Q: The target is a transcriptional regulator from Actinomycetes: MSQATRWFARPYVAAESLDELRGPTRGTLTLPRRLDWGPRRPFDLNNDRHLVIMYETVLNEARQIEDVRQYINKQILVRLWDRLTLPPDVRRLWEERIPELRKRSAA

The starting binder is a nanobody, numbered sequentially along its chain: QVQLVESGGALVQPGGSLRLSCAASGFTSPIFSMRWYRQAPGKEREWVAGMRVKYGTISYEDSVKGRFTISRDDARNTVYLQMNSLKPEDTAVYYCNVQADRFYWGQGTQVTVSS

In silico complex, binder last:
Amino acid sequence: MSQATRWFARPYVAAESLDELRGPTRGTLTLPRRLDWGPRRPFDLNNDRHLVIMYETVLNEARQIEDVRQYINKQILVRLWDRLTLPPDVRRLWEERIPELRKRSAA
Amino acid sequence: QVQLVESGGALVQPGGSLRLSCAASGFTSPIFSMRWYRQAPGKEREWVAGMRVKYGTISYEDSVKGRFTISRDDARNTVYLQMNSLKPEDTAVYYCNVQADRFYWGQGTQVTVSS
């Protein structure tokens, strides 16, 4: 079977509940290369612009559940959700599993 | 339907140049990133270069920085990888990857750098 003509469908990863999401809320961190390809860059968790970029990066690139549990914090995720630019399939997956994220609605 | 088609791979001598192309068609969702990966025989696929669309960021793996240039031609929906000063360790199948509503991969194009 040739895989040359097949789309590689890597599933996006989402938590089953907000309570799994115990990521840090303060300080500075650098994501591992598996999540943030390219030159290493630190994120200041007190800076909302940095948080938006970091959360988009983790949610897009996560390949296993620990990638989200370790870096995403539930209070921050709920606060930022409407500001994240995510692929529709990522946004849909998370909102299906965690309906609380859907409160600000559709679009 | 979405398709990615790489081209431009060839056999070249050390020090030579190649330009790889990745023609994209059928995208109806926003594109978030475009990347080049490569895979040498017996090795894992490794990231080479990429661009993040929202933030306008272009970045390169250390071993290719200064030699490779990624670029995009929106009119042709094509991503390029200009490869200069090629070395035998650059020998690999090169893959285009586009992130949109999901991740899409091309079929790959072979680059061989040998005397």

A: All structures and binding effects discussed here are computed predictions, not experimental measurements.

Q: The first candidate changes Gln99 to Gly in the binder's CDR3 loop, where the glutamine rests against target Asn60. Is binding weaker or stronger?

A: Much weaker, by prediction, so the starting design stays as the baseline, the best design so far. The variant has no reliable placement on the target. Glycine removes the side chain that meets Asn60 and makes the backbone more flexible, and either change could be responsible.

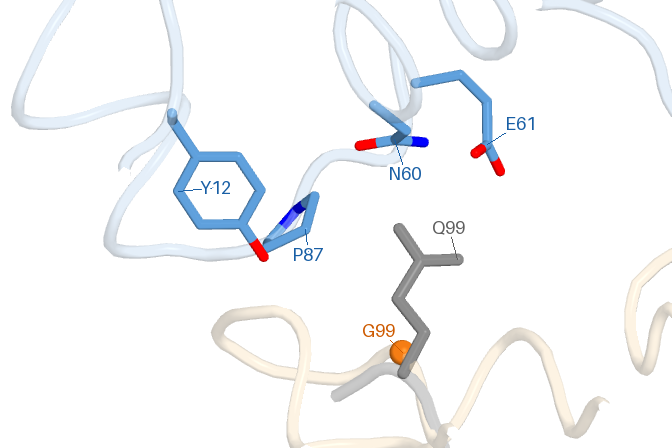
Gln99 to Gly, with the old side chain in gray, the new residue in orange, and target Tyr12, Asn60, Glu61 and Pro87 in blue. These views use one predicted model apiece and draw its polar contacts as dashes; some don't hold up in repeat predictions, and the text doesn't count them.

Q: With Gln99 to His instead, at that same contact with target Asn60, does the binder hold more tightly or more loosely than the baseline?

A: More tightly, the prediction says, and this candidate becomes the baseline. Histidine keeps the contact with Asn60 and adds a hydrogen bond to target Tyr12. Its polar ring probably helps by filling the space while reaching a new partner.

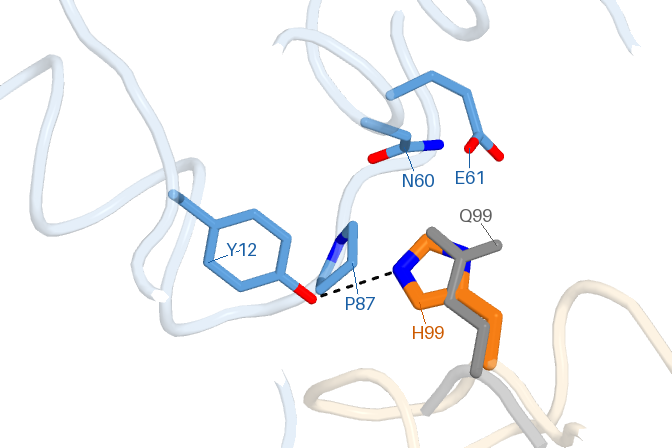
Gln99 to His, shown with target Tyr12, Asn60, Glu61 and Pro87.

Q: Binder Lys54, in CDR2, forms a salt bridge with target Glu56, and both touches and hydrogen-bonds to target Thr85. How does Lys54 to Glu affect the favorability of binding?

A: It is predicted to drop sharply, so Lys54 stays. No convincing complex emerges. The likely cause is the charge reversal, which would turn attraction to Glu56 into repulsion.

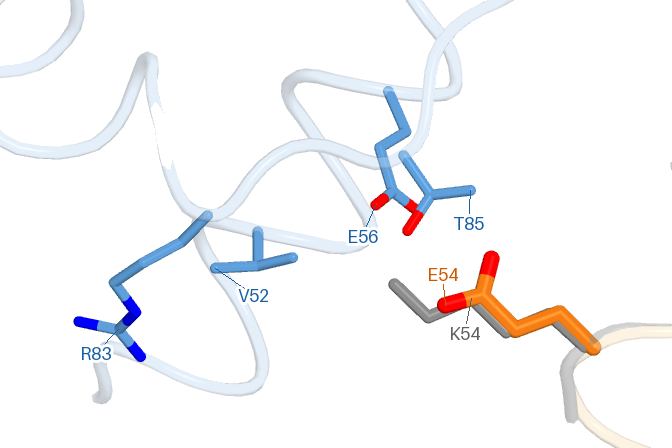
Lys54 to Glu, laid onto the baseline's pose beside target Val52, Glu56, Arg83 and Thr85.

Q: Also in CDR2, Arg52 makes a salt bridge with target Asp36, lies against target Trp37 and hydrogen-bonds to its backbone, though it sits near the like charge of target Arg41. What is Arg52 to Pro likely to do to binding?

A: It is expected to diminish it greatly, and the baseline is unchanged. The binder's position becomes uncertain. Proline can supply neither the salt bridge nor the hydrogen bond, and its ring may also distort the binder's backbone.

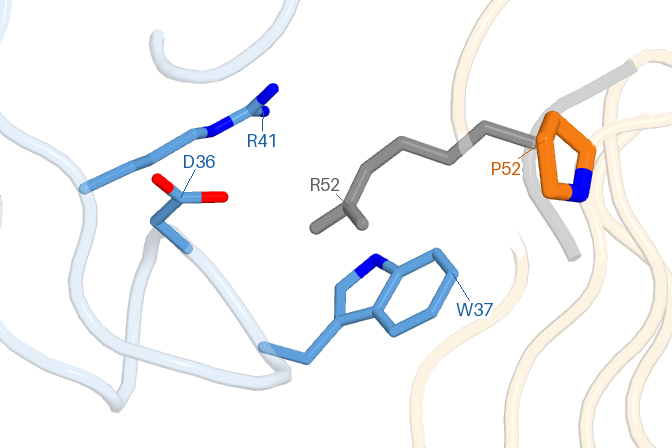
Arg52 to Pro, overlaid on the baseline's pose with target Asp36, Trp37 and Arg41.

Q: Tyr55, in the same binder loop, leans on target Ile53 and hydrogen-bonds to target Glu56. What does Tyr55 to Pro do to binding?

A: It severely weakens predicted binding, so Tyr55 is kept. There is no dependable bound structure to inspect. Tyrosine seems suited to this target helix, offering a ring to the nonpolar isoleucine and a hydroxyl to the glutamate. Proline gives up both and restricts the loop's shape.

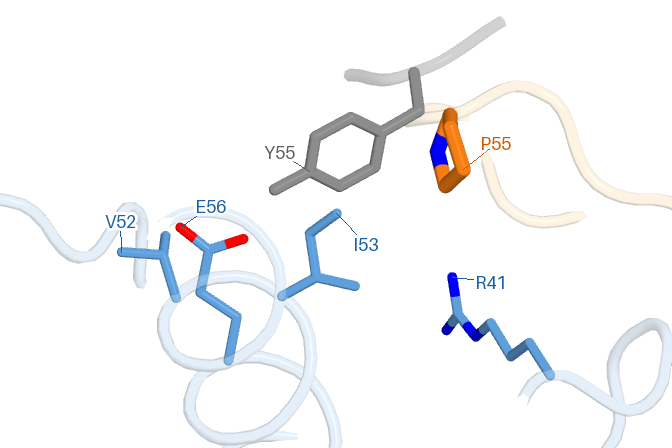
Tyr55 to Pro, shown with target Arg41, Val52, Ile53 and Glu56.

Q: Back at the binder's contact with target Asp36 and Trp37, is a candidate with Arg52 to Asn weaker or stronger?

A: Far weaker in the model, and the baseline stands. Again the binder finds no clear placement. Asparagine can donate hydrogen bonds but is short and neutral, which suggests that this position needs arginine's reach or charge, and that proline's rigidity is not the whole explanation for the earlier loss.

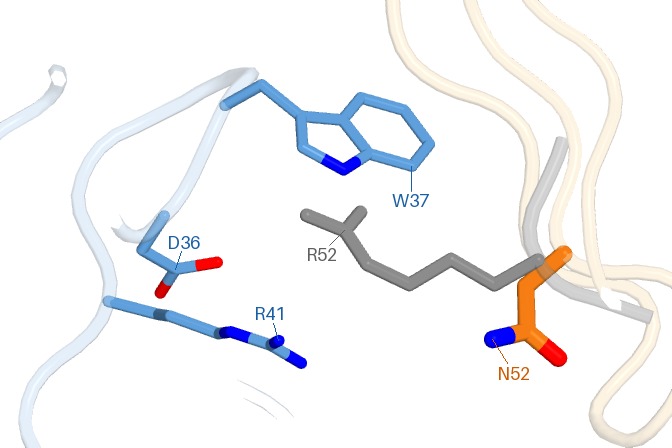
Arg52 to Asn, laid onto the baseline's pose near target Asp36, Trp37 and Arg41.

Q: In CDR3, Arg102 touches target Phe8 and forms a salt bridge with target Asp89. Does Arg102 to Val make binding tighter or looser?

A: Much looser, as computed, so Arg102 remains. The model cannot settle on a bound arrangement. Valine is short and uncharged, so losing the pairing with Asp89 is a plausible cause.

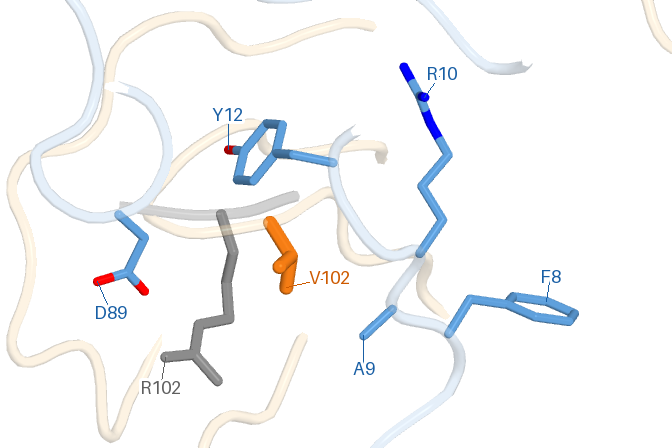
Arg102 to Val, shown with target Phe8, Ala9, Arg10, Tyr12 and Asp89.

Q: Its neighbor Asp101 makes a backbone hydrogen bond to target Tyr12. How does the favorability of binding respond to Asp101 to Asn?

A: It goes up by a large margin in the prediction, and Asn101 joins His99 in the baseline. The backbone hydrogen bond persists, so that contact does not explain the gain. In the starting design, however, Asp101 lies near the negative charge of target Asp89. Asparagine may relieve that repulsion while keeping nearly the same shape.

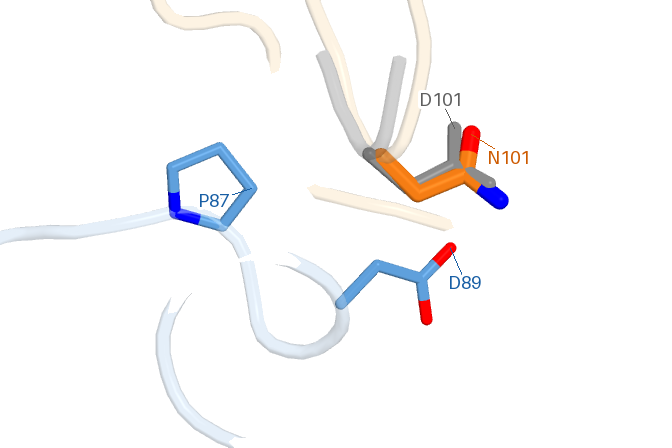
Asp101 to Asn, shown with target Pro87 and Asp89.

Q: Binder Ser29, in CDR1, has no lasting contact with the target. What is Ser29 to Phe likely to do?

A: It is predicted to diminish binding, so Ser29 stays. Phenylalanine finds no consistent partner either, although binder Trp105 gains a contact with target Phe8. The contacts do not account for the loss.

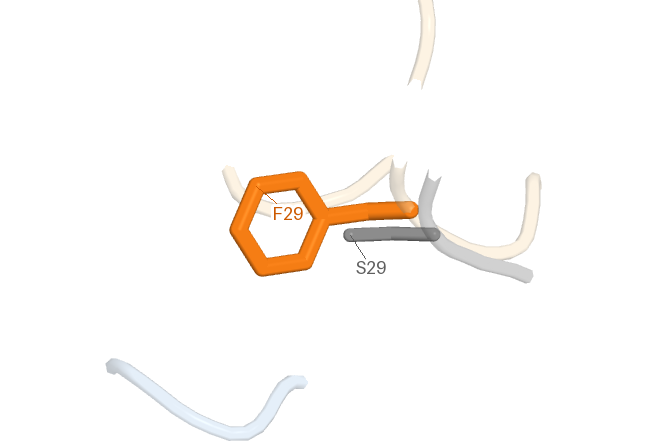
Ser29 to Phe, with no target residue close enough to be drawn.

Q: Ser33, also in CDR1, sits against target Trp37. What does Ser33 to Ala do to binding?

A: It greatly weakens modelled binding, and the substitution is dropped. No trustworthy pose is found, even though alanine lacks only serine's hydroxyl. That group may matter for the fit against Trp37 or for holding the binder's loop in shape.

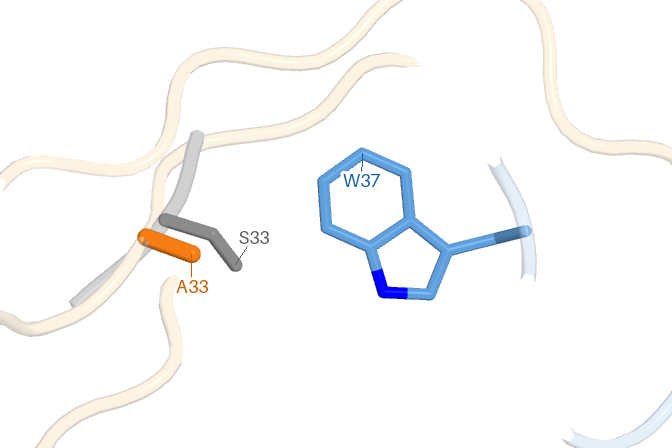
Ser33 to Ala, shown with target Trp37.

Q: Phe103, in CDR3, lies against target Arg10, Asn60 and Glu61. Is the binder weaker or stronger with Phe103 to Pro?

A: Weaker, according to the prediction, so Phe103 is retained. Proline touches target Ala9 and Tyr12 instead. Binder His99 also changes, losing its hydrogen bond to Tyr12 and trading its packing against Asn60 for a hydrogen bond to it. The aromatic ring probably both covers this patch and supports the arrangement around His99.

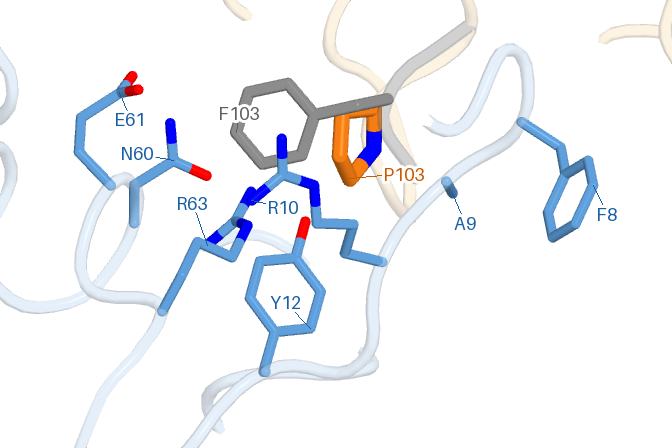
Phe103 to Pro, among target residues including Ala9, Arg10, Tyr12, Asn60 and Glu61.

Q: Next along CDR3, Tyr104 contacts target Trp7. Does the candidate with Tyr104 to Val bind more tightly or more loosely?

A: More tightly, as modelled, and Val104 is carried into the baseline. Valine still touches Trp7, while binder Asn101 gains contact with target Pro88 and binder Arg102 with target Tyr12. The smaller, branched side chain may let the rest of the loop settle closer to the target.

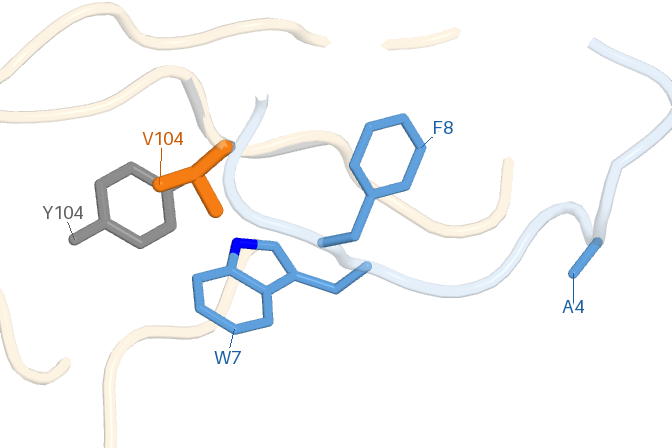
Tyr104 to Val, shown with target Ala4, Trp7 and Phe8.

Q: Binder Arg52 still pairs with target Asp36 and engages target Trp37, close to target Arg41. How does Arg52 to Phe affect the favorability of binding?

A: It falls steeply in the prediction, so Arg52 stays. The complex is left without a well-defined pose. Phenylalanine could in principle stack on tryptophan and avoid repelling Arg41, but like proline and asparagine it cannot form the salt bridge. Arginine's polar interactions appear to outweigh the cost of the nearby positive charge.

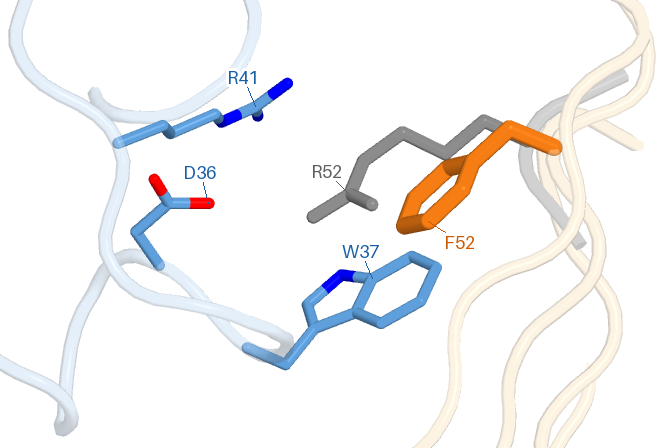
Arg52 to Phe, overlaid on the baseline's pose with target Asp36, Trp37 and Arg41.

Q: Binder Lys54 keeps its salt bridge to target Glu56 and its hydrogen bond and packing with target Thr85. What does Lys54 to Arg do to binding?

A: It weakens computed binding, though less drastically than glutamate does, and lysine is kept. Arginine makes the same kinds of contact with the same partners, so these leave the difference unexplained. Its broader charged tip may simply fit less well.

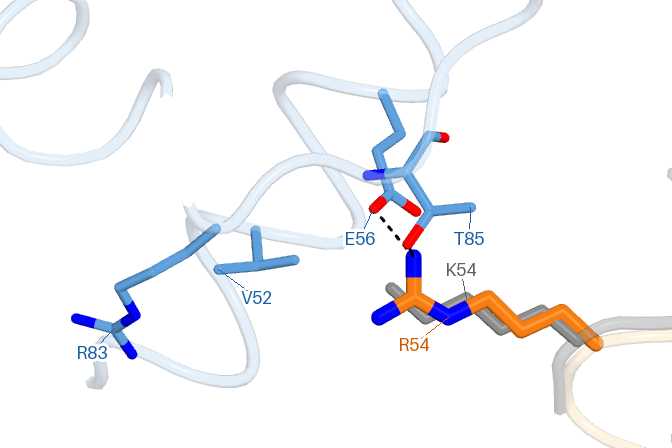
Lys54 to Arg, shown with target Val52, Glu56, Arg83 and Thr85.

Q: What is Ser33 to Gly likely to do, where the binder's serine meets target Trp37?

A: It is expected to reduce binding severely, leaving the baseline as it is. As with alanine, the binder cannot be placed reliably. Both substitutions remove the hydroxyl, which strengthens the inference that this small polar group matters.

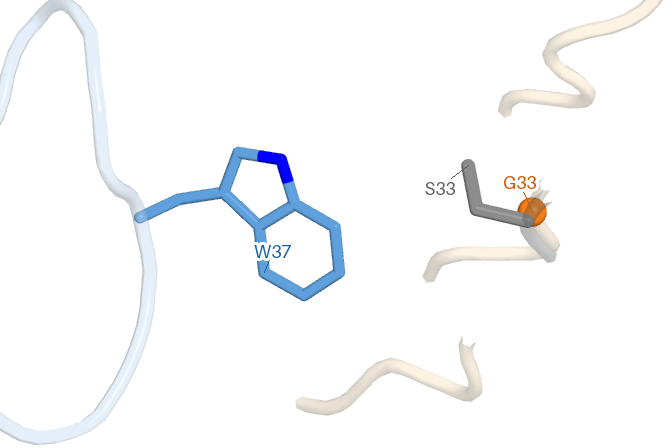
Ser33 to Gly, shown with target Trp37.

Q: Binder Tyr55 still rests on target Ile53 and hydrogen-bonds to target Glu56. Is binding weaker or stronger with Tyr55 to Arg?

A: Far weaker, by prediction, so Tyr55 remains. Arginine only grazes Ile53, and the binder shifts on the target. Binder Arg52 loses its hydrogen bond to the target's Trp37 backbone, binder Lys54 its salt bridge to Glu56, and binder Arg102 its contact with target Tyr12. Together with the proline result, this suggests that tyrosine helps seat the whole binder, a role that a positive charge near Glu56 does not fill.

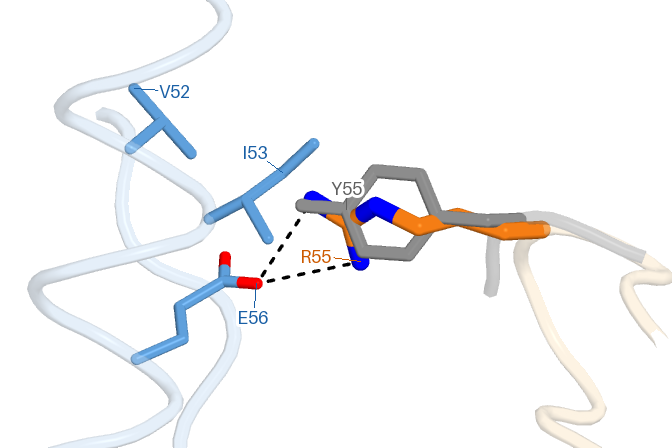
Tyr55 to Arg, shown with target Val52, Ile53 and Glu56.

Q: Which design is best overall?

A: The one combining Gln99 to His, Asp101 to Asn and Tyr104 to Val, all in CDR3. It is predicted to bind far better than the starting nanobody, with a confidently modelled interface. Its sequence is: QVQLVESGGALVQPGGSLRLSCAASGFTSPIFSMRWYRQAPGKEREWVAGMRVKYGTISYEDSVKGRFTISRDDARNTVYLQMNSLKPEDTAVYYCNVHANRFVWGQGTQVTVSS

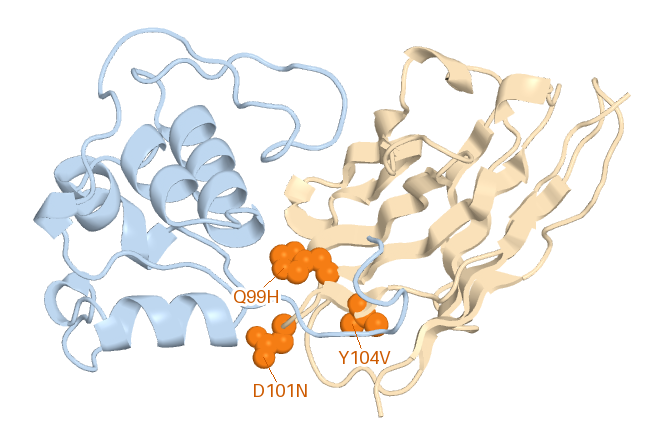
The whole final complex, with the target in pale blue, the binder in pale orange and the side chains that differ from the start as orange spheres.

Q: What does this target want from a binder?

A: Around target Trp37, the predictions favor a small hydroxyl-bearing serine at binder position 33 and a long, positive arginine at 52 that reaches target Asp36. Along the target helix carrying Ile53 and Glu56, they favor lysine at 54, even over arginine, and tyrosine's ring and hydroxyl at 55. Binder Phe32, Arg35, Trp47 and Ser59 also line the interface, with Arg35 pairing with target Glu61, but no candidate tests them.

In CDR3, they favor a polar ring at 99 to link target Tyr12 and Asn60, an aromatic ring at 103, and a compact nonpolar side chain at 104 against target Trp7. Target Asp89 is best met by a neutral amide at 101, which hydrogen-bonds to it in the final design, and an arginine at 102 for the salt bridge.

The predictions argue against removing or reversing the binder's positive charges at 52, 54 and 102, leaving an acid at 101, trimming the side chains at 33 or 99, and replacing contact residues with proline. They also disfavor a bulky ring at 29, where it finds no steady partner on the target.